Side-chain replacements in an antibody Fv against the GspE N-terminal domain

The target was a bacterial type II secretion system protein GspE N-terminal domain-containing protein.

Target sequence: MAIEEYEKRFGAIAVEQGYISLEQLLEAMKVQVTEDIEQKKHRPIGQILFELGYMSDSQIEEVLDLVVPKNG

Starting Fv, numbered sequentially along each chain: VH: QVQLVQSGAEVKKPGASVKVSCKVSGYTFRHLIIHWVRQAPGKGLEWMGGFWARRGDAIYAQKFQGRVTMTEDTSTDTAYMELSSLRSEDTAVYYCATADPWFLPFPNLEPWGRGTLVTVSS VL: QSALTQPPSASGSPGQSVTISCTGTSSNVLDDYGLSWYQQHPGKAPKLMIYEASNRPSGVPDRFSGSKSGNTASLTVSGLQAEDEADYYCSSHLDGPITPVFGTGTKVTVL

This is the structural model for those sequences.
């Protein structure tokens, strides 16, 4: 799975599950793009959402389980 | 800081089993995948499988299916790898290494244990 | 399963650069995500040098750089020092998000 595909699925699933709003996802994406441009660094979208306080430990884990199938 | 402490070297006869331990300290064990990677003398790194602590299950490399079991003891934050029906080609250094997939589905392996030499000889 | 292909050896003189290739297969095509490089000195555990194709962990000198073009990754070690003499392994994933596969390994010799 490519990183772009993973990041898209993570965000979409988090919104679909009701854990974040589309507005919160867009805010986190703005942070991510800003860091890519200014710091030449990339934080995963789930890390940004967690550190902004928009997702809990268990919500991160549930979304990851949906993005990453148990068999692989 | 994360530390991985592996059990000591072992000498086994063909047909026996070996169980290697890997104690994790300085990090949240539940977040980790504990990978097991072996290296025969003069050879490359060979992934054997990984135990995902949060999910409580393992994924094994096809080559080792049926001979390897990966388990854990959450009360001691210790992972185990048991390899059965040992043969001389199983002589290798067995490493545990950790990955933290909590934010990433394809995490790198860091840190690594120092390795456990298992010698299979008659 | 399938190993990623690396040259068995590479060499350079102190101060020179060496580049090591790592080629994926049709069934294990490289991407940036999950592409890592490990350094291993004799008798020691592997150490992570590059992750996500080109990122360096804290404490790894900037003379180590990684890149990827198509289905081939490259590790370049510039300004070679004696301590860079080691085995180097690339790693990627199989068709699955948490199943690493290693390259065949490259022994780097500093002349």
């Amino acid at each position: 799975m490519a990183i772009e595909e993973y990041e898209k699925r993570f965000g979409a699933i988090a919104v679909e599950q009701g854990y974040i709003s589309l507005e919160q996802l867009l805010e986190a994406m703005k942070v991510q793009v800003t860091e890519d441009i200014e710091q030449k660094k990339h934080r995963p979208i789930g890390q940004i959402l967690f550190e902004l306080g928009y997702m809990s430990d268990s919500q991160i884990e549930e979304v990851l389980d949906l993005v990453v199938p148990k068999n692989g | 800081q994360v530390q991985l402490v592996q059990s000591g070297a072992e000498v086994k006869k063909p047909g026996a089993s070996v169980k290697v331990s890997c104690k994790v300290s300085g990090y949240t064990f539940r977040h980790l995948i504990i990978h097991w990677v072996r290296q025969a003398p003069g050879k490359g790194l060979e992934w054997m499988g990984g135990f995902w602590a949060r999910r409580g299950d393992a994924i094994y490399a096809q080559k080792f299916q049926g001979r390897v079991t990966m388990t854990e003891d959450t009360s001691t934050d210790t992972a185990y790898m048991e390899l059965s029906s040992l043969r001389s080609e199983d002589t290798a250094v067995y490493y545990c290494a950790t990955a933290d997939p909590w934010f990433l589905p394809f995490p790198n392996l860091e840190p690594w244990g120092r390795g456990t030499l298992v010698t299979v000889s008659s | 399963q399938s190993a990623l292909t690396q040259p068995p050896s590479a060499s350079g003189s102190p101060g020179q650069s060496v580049t090591i290739s790592c080629t994926g297969t049709s069934s294990n095509v490289l991407d940036d995500y999950g592409l890592s490089w490990y350094q291993q000195h004799p008798g020691k555990a592997p150490k992570l040098m590059i992750y996500e194709a080109s990122n360096r962990p804290s404490g790894v000198p900037d003379r180590f750089s990684g890149s990827k073009s198509g289905n081939t990754a490259s590790l370049t070690v510039s300004g070679l020092q004696a301590e860079d003499e080691a085995d180097y392994y690339c790693s990627s994933h199989l068709d699955g998000p948490i199943t690493p596969v290693f390259g065949t390994g490259t022994k780097v010799t500093v002349l």

All structures and outcomes described here were computed, and none was measured in an experiment.

1. After the replacement of heavy-chain F to Y at position 106, the binder was predicted to bind more loosely, and the parent was kept. F106 had only grazed target M1, while the tyrosine variant could not be placed reliably. The added hydroxyl may have been hard to accommodate, but so faint a contact did not explain the loss.

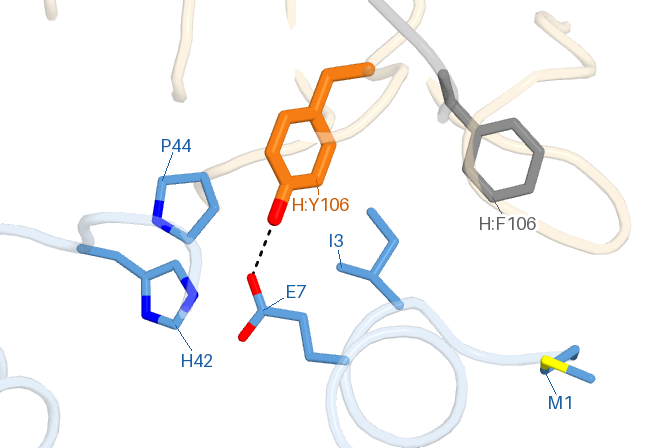
Heavy-chain F to Y at position 106 near target M1, I3 and E7, with the old side chain gray, the new one orange and target residues blue. Dashes in these pictures mark polar contacts in a single prediction; a bond that most other predictions lack is treated as absent in the text.

2. Light-chain N to Q at position 55 improved predicted affinity, and this variant became the parent. Neither amide, in CDR-L2, made steady contact with the target, and heavy-chain D57 lost its salt bridge to target K70. The contacts did not account for the gain.

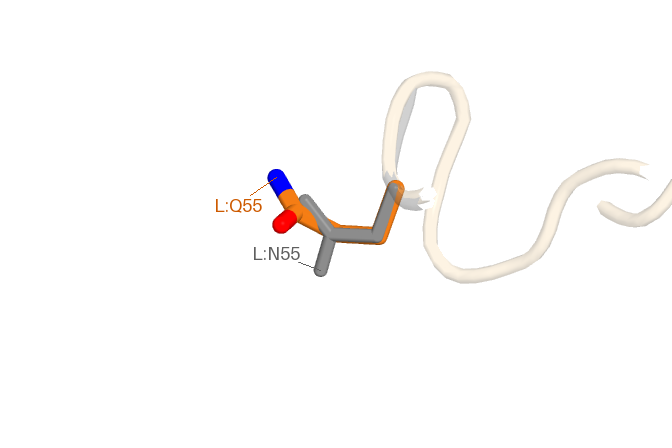
Light-chain N to Q at position 55, overlaid, with no target residue close enough to draw.

3. Light-chain Y to R at position 33 left the modelled hold on the target far looser and was discarded. In CDR-L1, Y33 had rested against target H42 and P44; with arginine, the binding arrangement became uncertain. A flat ring probably suited these cyclic side chains better than a flexible, charged one did.

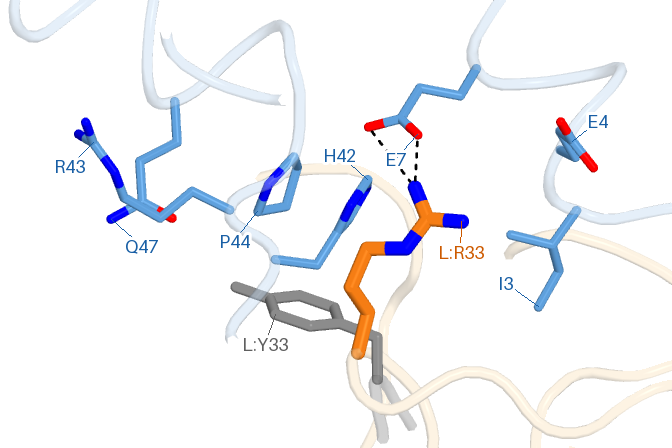
Light-chain Y to R at position 33, with target I3, E4, H42 and P44.

4. Heavy-chain R to Y at position 54 was computed to be strongly detrimental, so the parent stood. R54, in CDR-H2, had lain against target E61 and D65 and formed salt bridges with them. The variant had no dependable placement, plausibly because tyrosine offered this acidic helix face no positive charge.

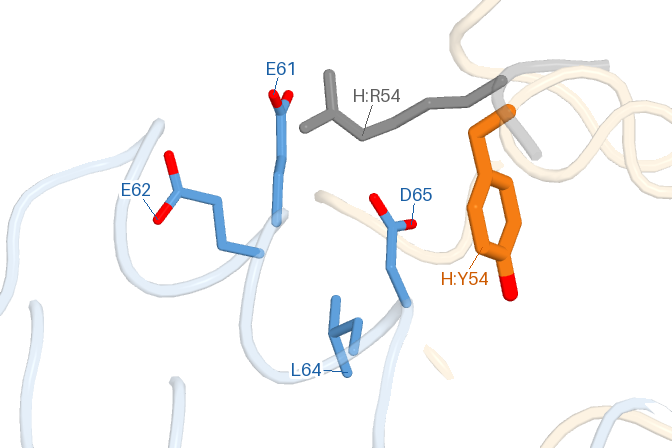
Heavy-chain R to Y at position 54, overlaid, with target E61, E62, L64 and D65.

5. With heavy-chain R to K at position 54, predicted binding was looser, and arginine stayed. Lysine preserved the charge that had paired with target E61 and D65, yet the model could not settle on a complex. Charge alone seemed insufficient: arginine's broad guanidinium group can span neighboring carboxylates more readily than lysine's amine.

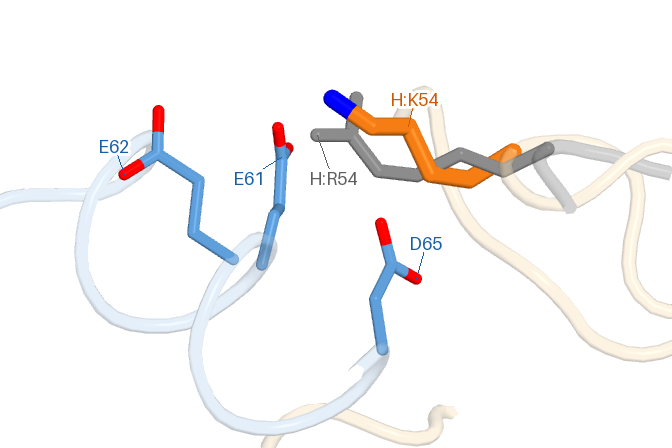
Heavy-chain R to K at position 54, with target E61, E62 and D65.

6. Heavy-chain R to I at position 54 greatly weakened predicted affinity and was dropped. No trustworthy arrangement emerged. Short, branched and nonpolar, isoleucine presumably left target E61 and D65 without the partner that arginine had supplied.

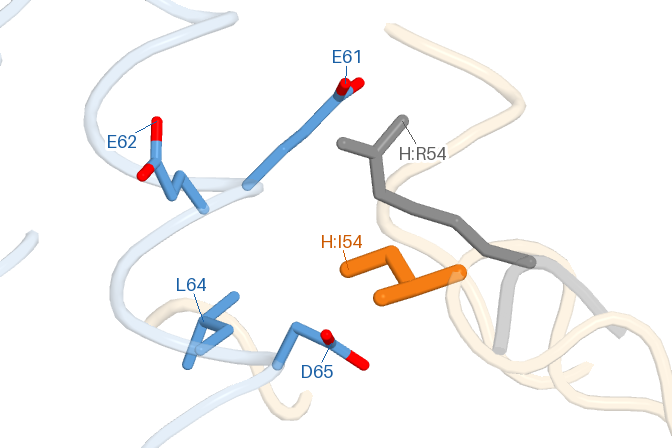
Heavy-chain R to I at position 54, with target E61, E62, L64 and D65.

7. Heavy-chain R to H at position 54 loosened the computed hold, again with an uncertain placement, and the parent remained. Histidine can donate hydrogen bonds but is short and mostly neutral. Lysine and histidine had cost less than tyrosine and isoleucine, suggesting that target E61 and D65 favored a basic group, ideally with arginine's reach and shape.

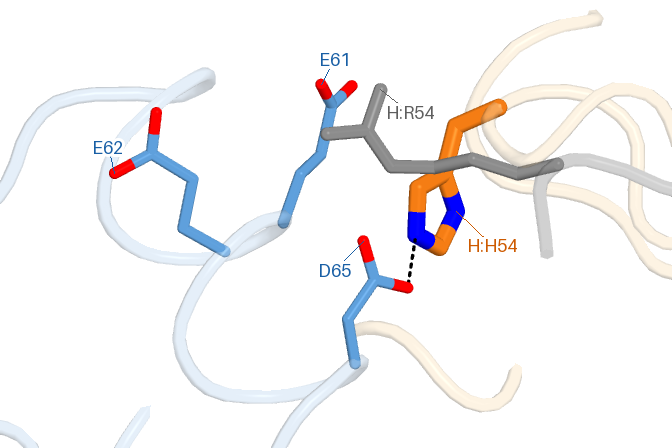
Heavy-chain R to H at position 54, with target E61, E62 and D65.

8. The variant combining heavy-chain H to R at position 31 with light-chain G to Q at position 96 was predicted to be beneficial and became the parent. H31 had brushed target E61, whereas R31 found no steady partner. Position 96 traded a faint contact with target M1 for faint ones with V68, P69 and G72.

Elsewhere, heavy-chain R55 gained a salt bridge to target D65, and heavy-chain F103 and L104 met target P44 and I3, respectively, although light-chain P97 left target V68. The benefit may have been indirect, and neither replacement could be credited alone.

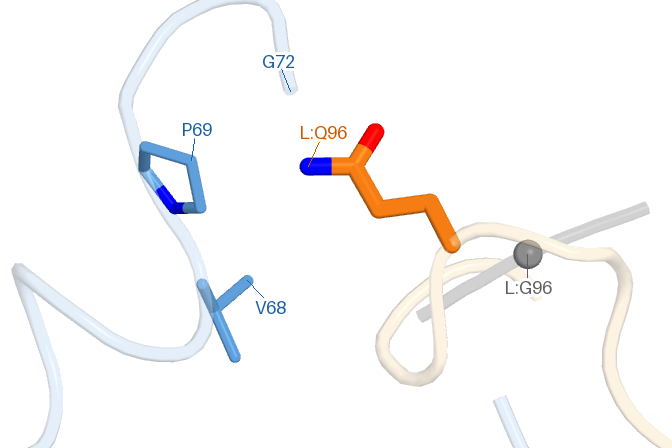
Light-chain G to Q at position 96, overlaid, with target V68, P69 and G72.

9. After heavy-chain P to R at position 105, the binder was expected to bind more tightly, and the replacement was carried forward. In CDR-H3, proline had contacted target Y6 and V68; arginine instead lay along P44 and hydrogen-bonded to Q47. Heavy-chain R54 gained a salt bridge to target E61, heavy-chain W102 gained contact with target F50, and heavy-chain L104 moved from target I3 and P44 to E7. Arginine's length and polar tip probably helped, as may the release of proline's backbone constraint.

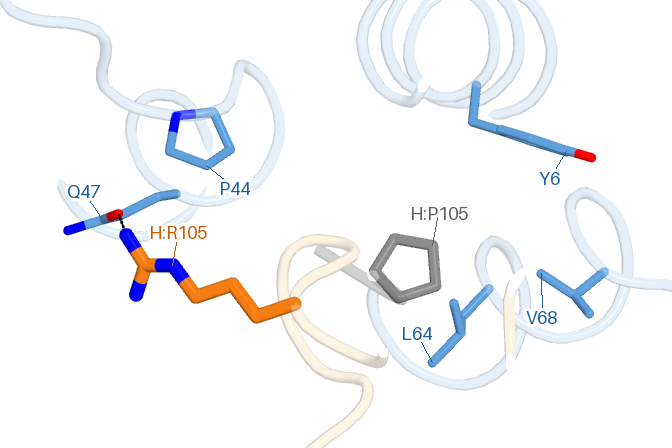
Heavy-chain P to R at position 105, with target Y6, P44, Q47 and V68.

10. Heavy-chain I to L at position 59, together with light-chain P to K at position 97, sharply weakened predicted affinity, and neither was kept. Position 59 had no steady target contact in either form. P97, in CDR-L3, had sat against target Y6 and V68, but lysine met only G72. Despite new contacts elsewhere, heavy-chain R105 lost its hydrogen bond to target Q47 and heavy-chain F103 left target F50. Losing proline's nonpolar fit was a plausible cause, though the pairing prevented firm attribution.

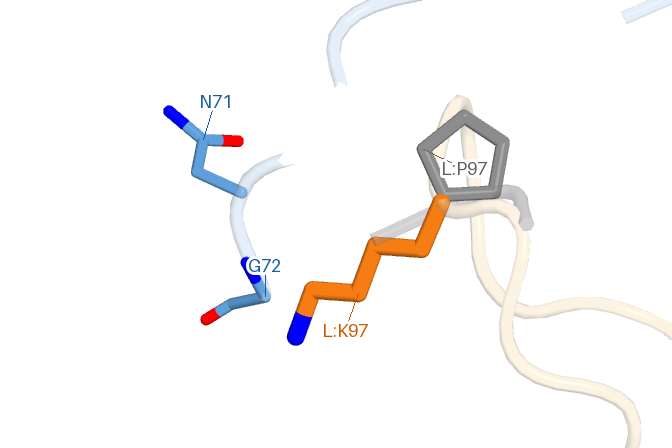
Light-chain P to K at position 97, overlaid, with target N71 and G72.

11. Heavy-chain W to L at position 102 made the modelled hold much looser and was set aside. Tryptophan had covered target F50, D57, I60 and E61, while leucine reached only D57 and I60. New salt bridges from heavy-chain R31 to target D57 and E61 did not compensate. This surface apparently required the breadth of the indole ring as well as its hydrophobicity.

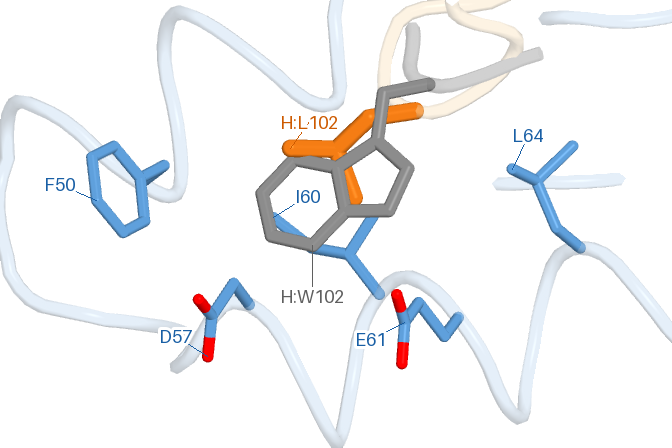
Heavy-chain W to L at position 102, with target F50, D57, I60 and E61.

12. Light-chain P to V at position 97 was computed to be highly detrimental, so proline stayed. Valine kept the contact with target Y6 but lost V68, and the hydrogen bond from heavy-chain R105 to target Q47 again disappeared. Since even a small nonpolar substitute fared poorly, proline's rigid ring may have served to shape the loop as well as to fill the site.

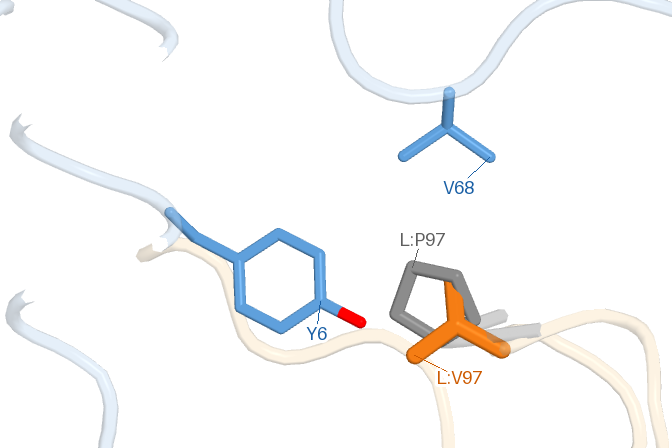
Light-chain P to V at position 97, with target Y6 and V68.

13. With light-chain I to W at position 98, the binder was predicted to bind more tightly, giving a new parent. Both side chains only skimmed target V68. Heavy-chain F103 gained contact with target I60, while several contacts lapsed, including that of heavy-chain W52 with target V68. The larger ring may have adjusted neighboring loops, but the contacts gave no clear explanation.

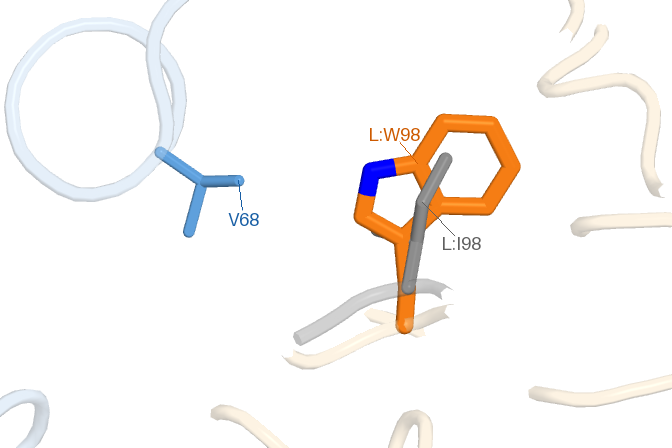
Light-chain I to W at position 98, with target V68.

14. Heavy-chain R to N at position 55 greatly reduced predicted affinity and was not retained. R55 had formed a salt bridge with target D65, hydrogen-bonded to the backbone of V68 and P69, and lain against K70. Asparagine merely rested on V68, and the binder shifted on the target. The short, neutral amide seemed unable to link the helix to the following loop.

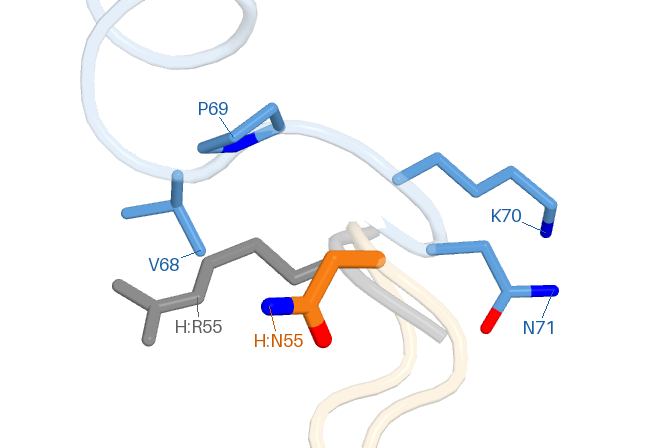
Heavy-chain R to N at position 55, overlaid, with target V68, P69, K70 and N71.

15. Heavy-chain R to T at position 55 left the computed hold far looser, and the parent was unchanged. This variant could not be positioned with confidence. Like asparagine, threonine presumably lacked both the charge for target D65 and the reach for the backbone of V68 and P69.

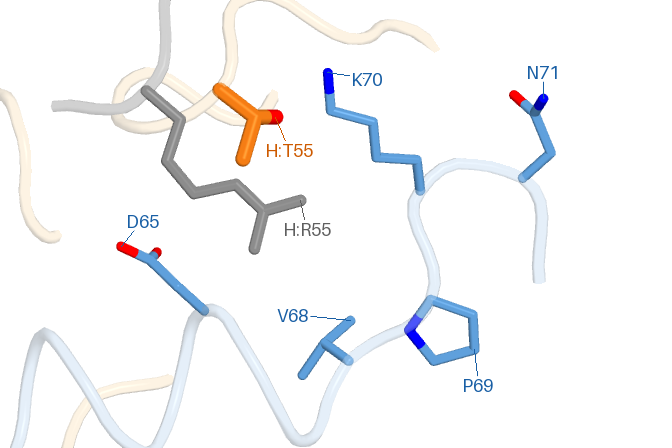
Heavy-chain R to T at position 55, with target D65, V68, P69 and K70.

16. Light-chain H to N at position 93 was predicted to be detrimental and was discarded. Histidine had pressed against target I3, whereas asparagine only grazed M1 and I3. Heavy-chain L104 gained contact with target F10, but heavy-chain I59 left target N71. The imidazole ring probably gave I3 a better surface than the smaller amide did.

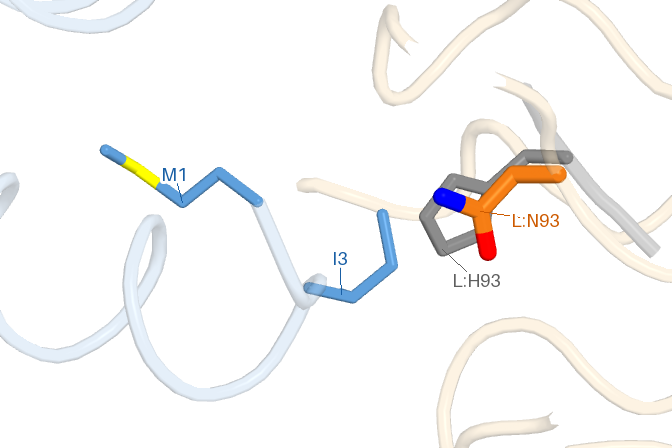
Light-chain H to N at position 93, with target M1 and I3.

The best design overall was variant 13, which had a confidently modelled interface and was predicted to bind far better than the start. It carried heavy-chain H to R at position 31 and P to R at position 105, with light-chain N to Q at position 55, G to Q at position 96 and I to W at position 98.

Final sequence: VH: QVQLVQSGAEVKKPGASVKVSCKVSGYTFRRLIIHWVRQAPGKGLEWMGGFWARRGDAIYAQKFQGRVTMTEDTSTDTAYMELSSLRSEDTAVYYCATADPWFLRFPNLEPWGRGTLVTVSS VL: QSALTQPPSASGSPGQSVTISCTGTSSNVLDDYGLSWYQQHPGKAPKLMIYEASQRPSGVPDRFSGSKSGNTASLTVSGLQAEDEADYYCSSHLDQPWTPVFGTGTKVTVL

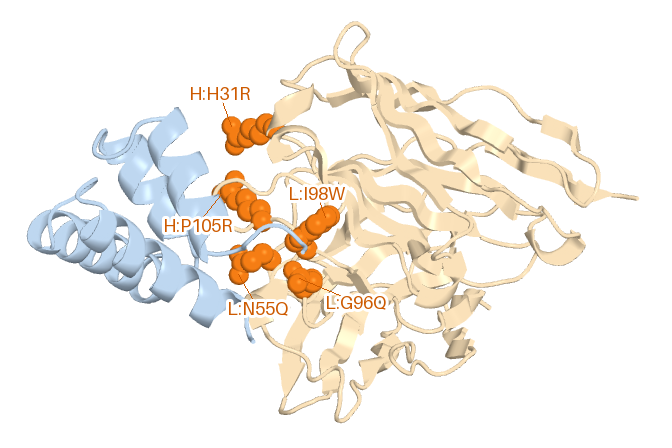
The final complex, with the target pale blue, the binder pale orange and side chains that differ from the start as orange spheres.

The predictions favored arginine at heavy-chain positions 54 and 55, facing target E61 and D65 and the backbone of V68 and P69, with heavy-chain R30 also pairing with E61. They favored a broad aromatic ring at heavy-chain position 102 over target F50 and I60, alongside heavy-chain F103, and a long hydrogen-bond donor at heavy-chain position 105 for target Q47. Around target I3, Y6, H42 and V68, they preferred rings: light-chain Y33, H93 and P97, and heavy-chain F106. The other retained replacements made little or no direct contact and offered no clear rule.

The changes to avoid, according to the predictions, were substituting the CDR-H2 arginines (even with lysine at position 54), shrinking heavy-chain W102, adding a hydroxyl to heavy-chain F106, and exchanging those light-chain rings for open-chain residues.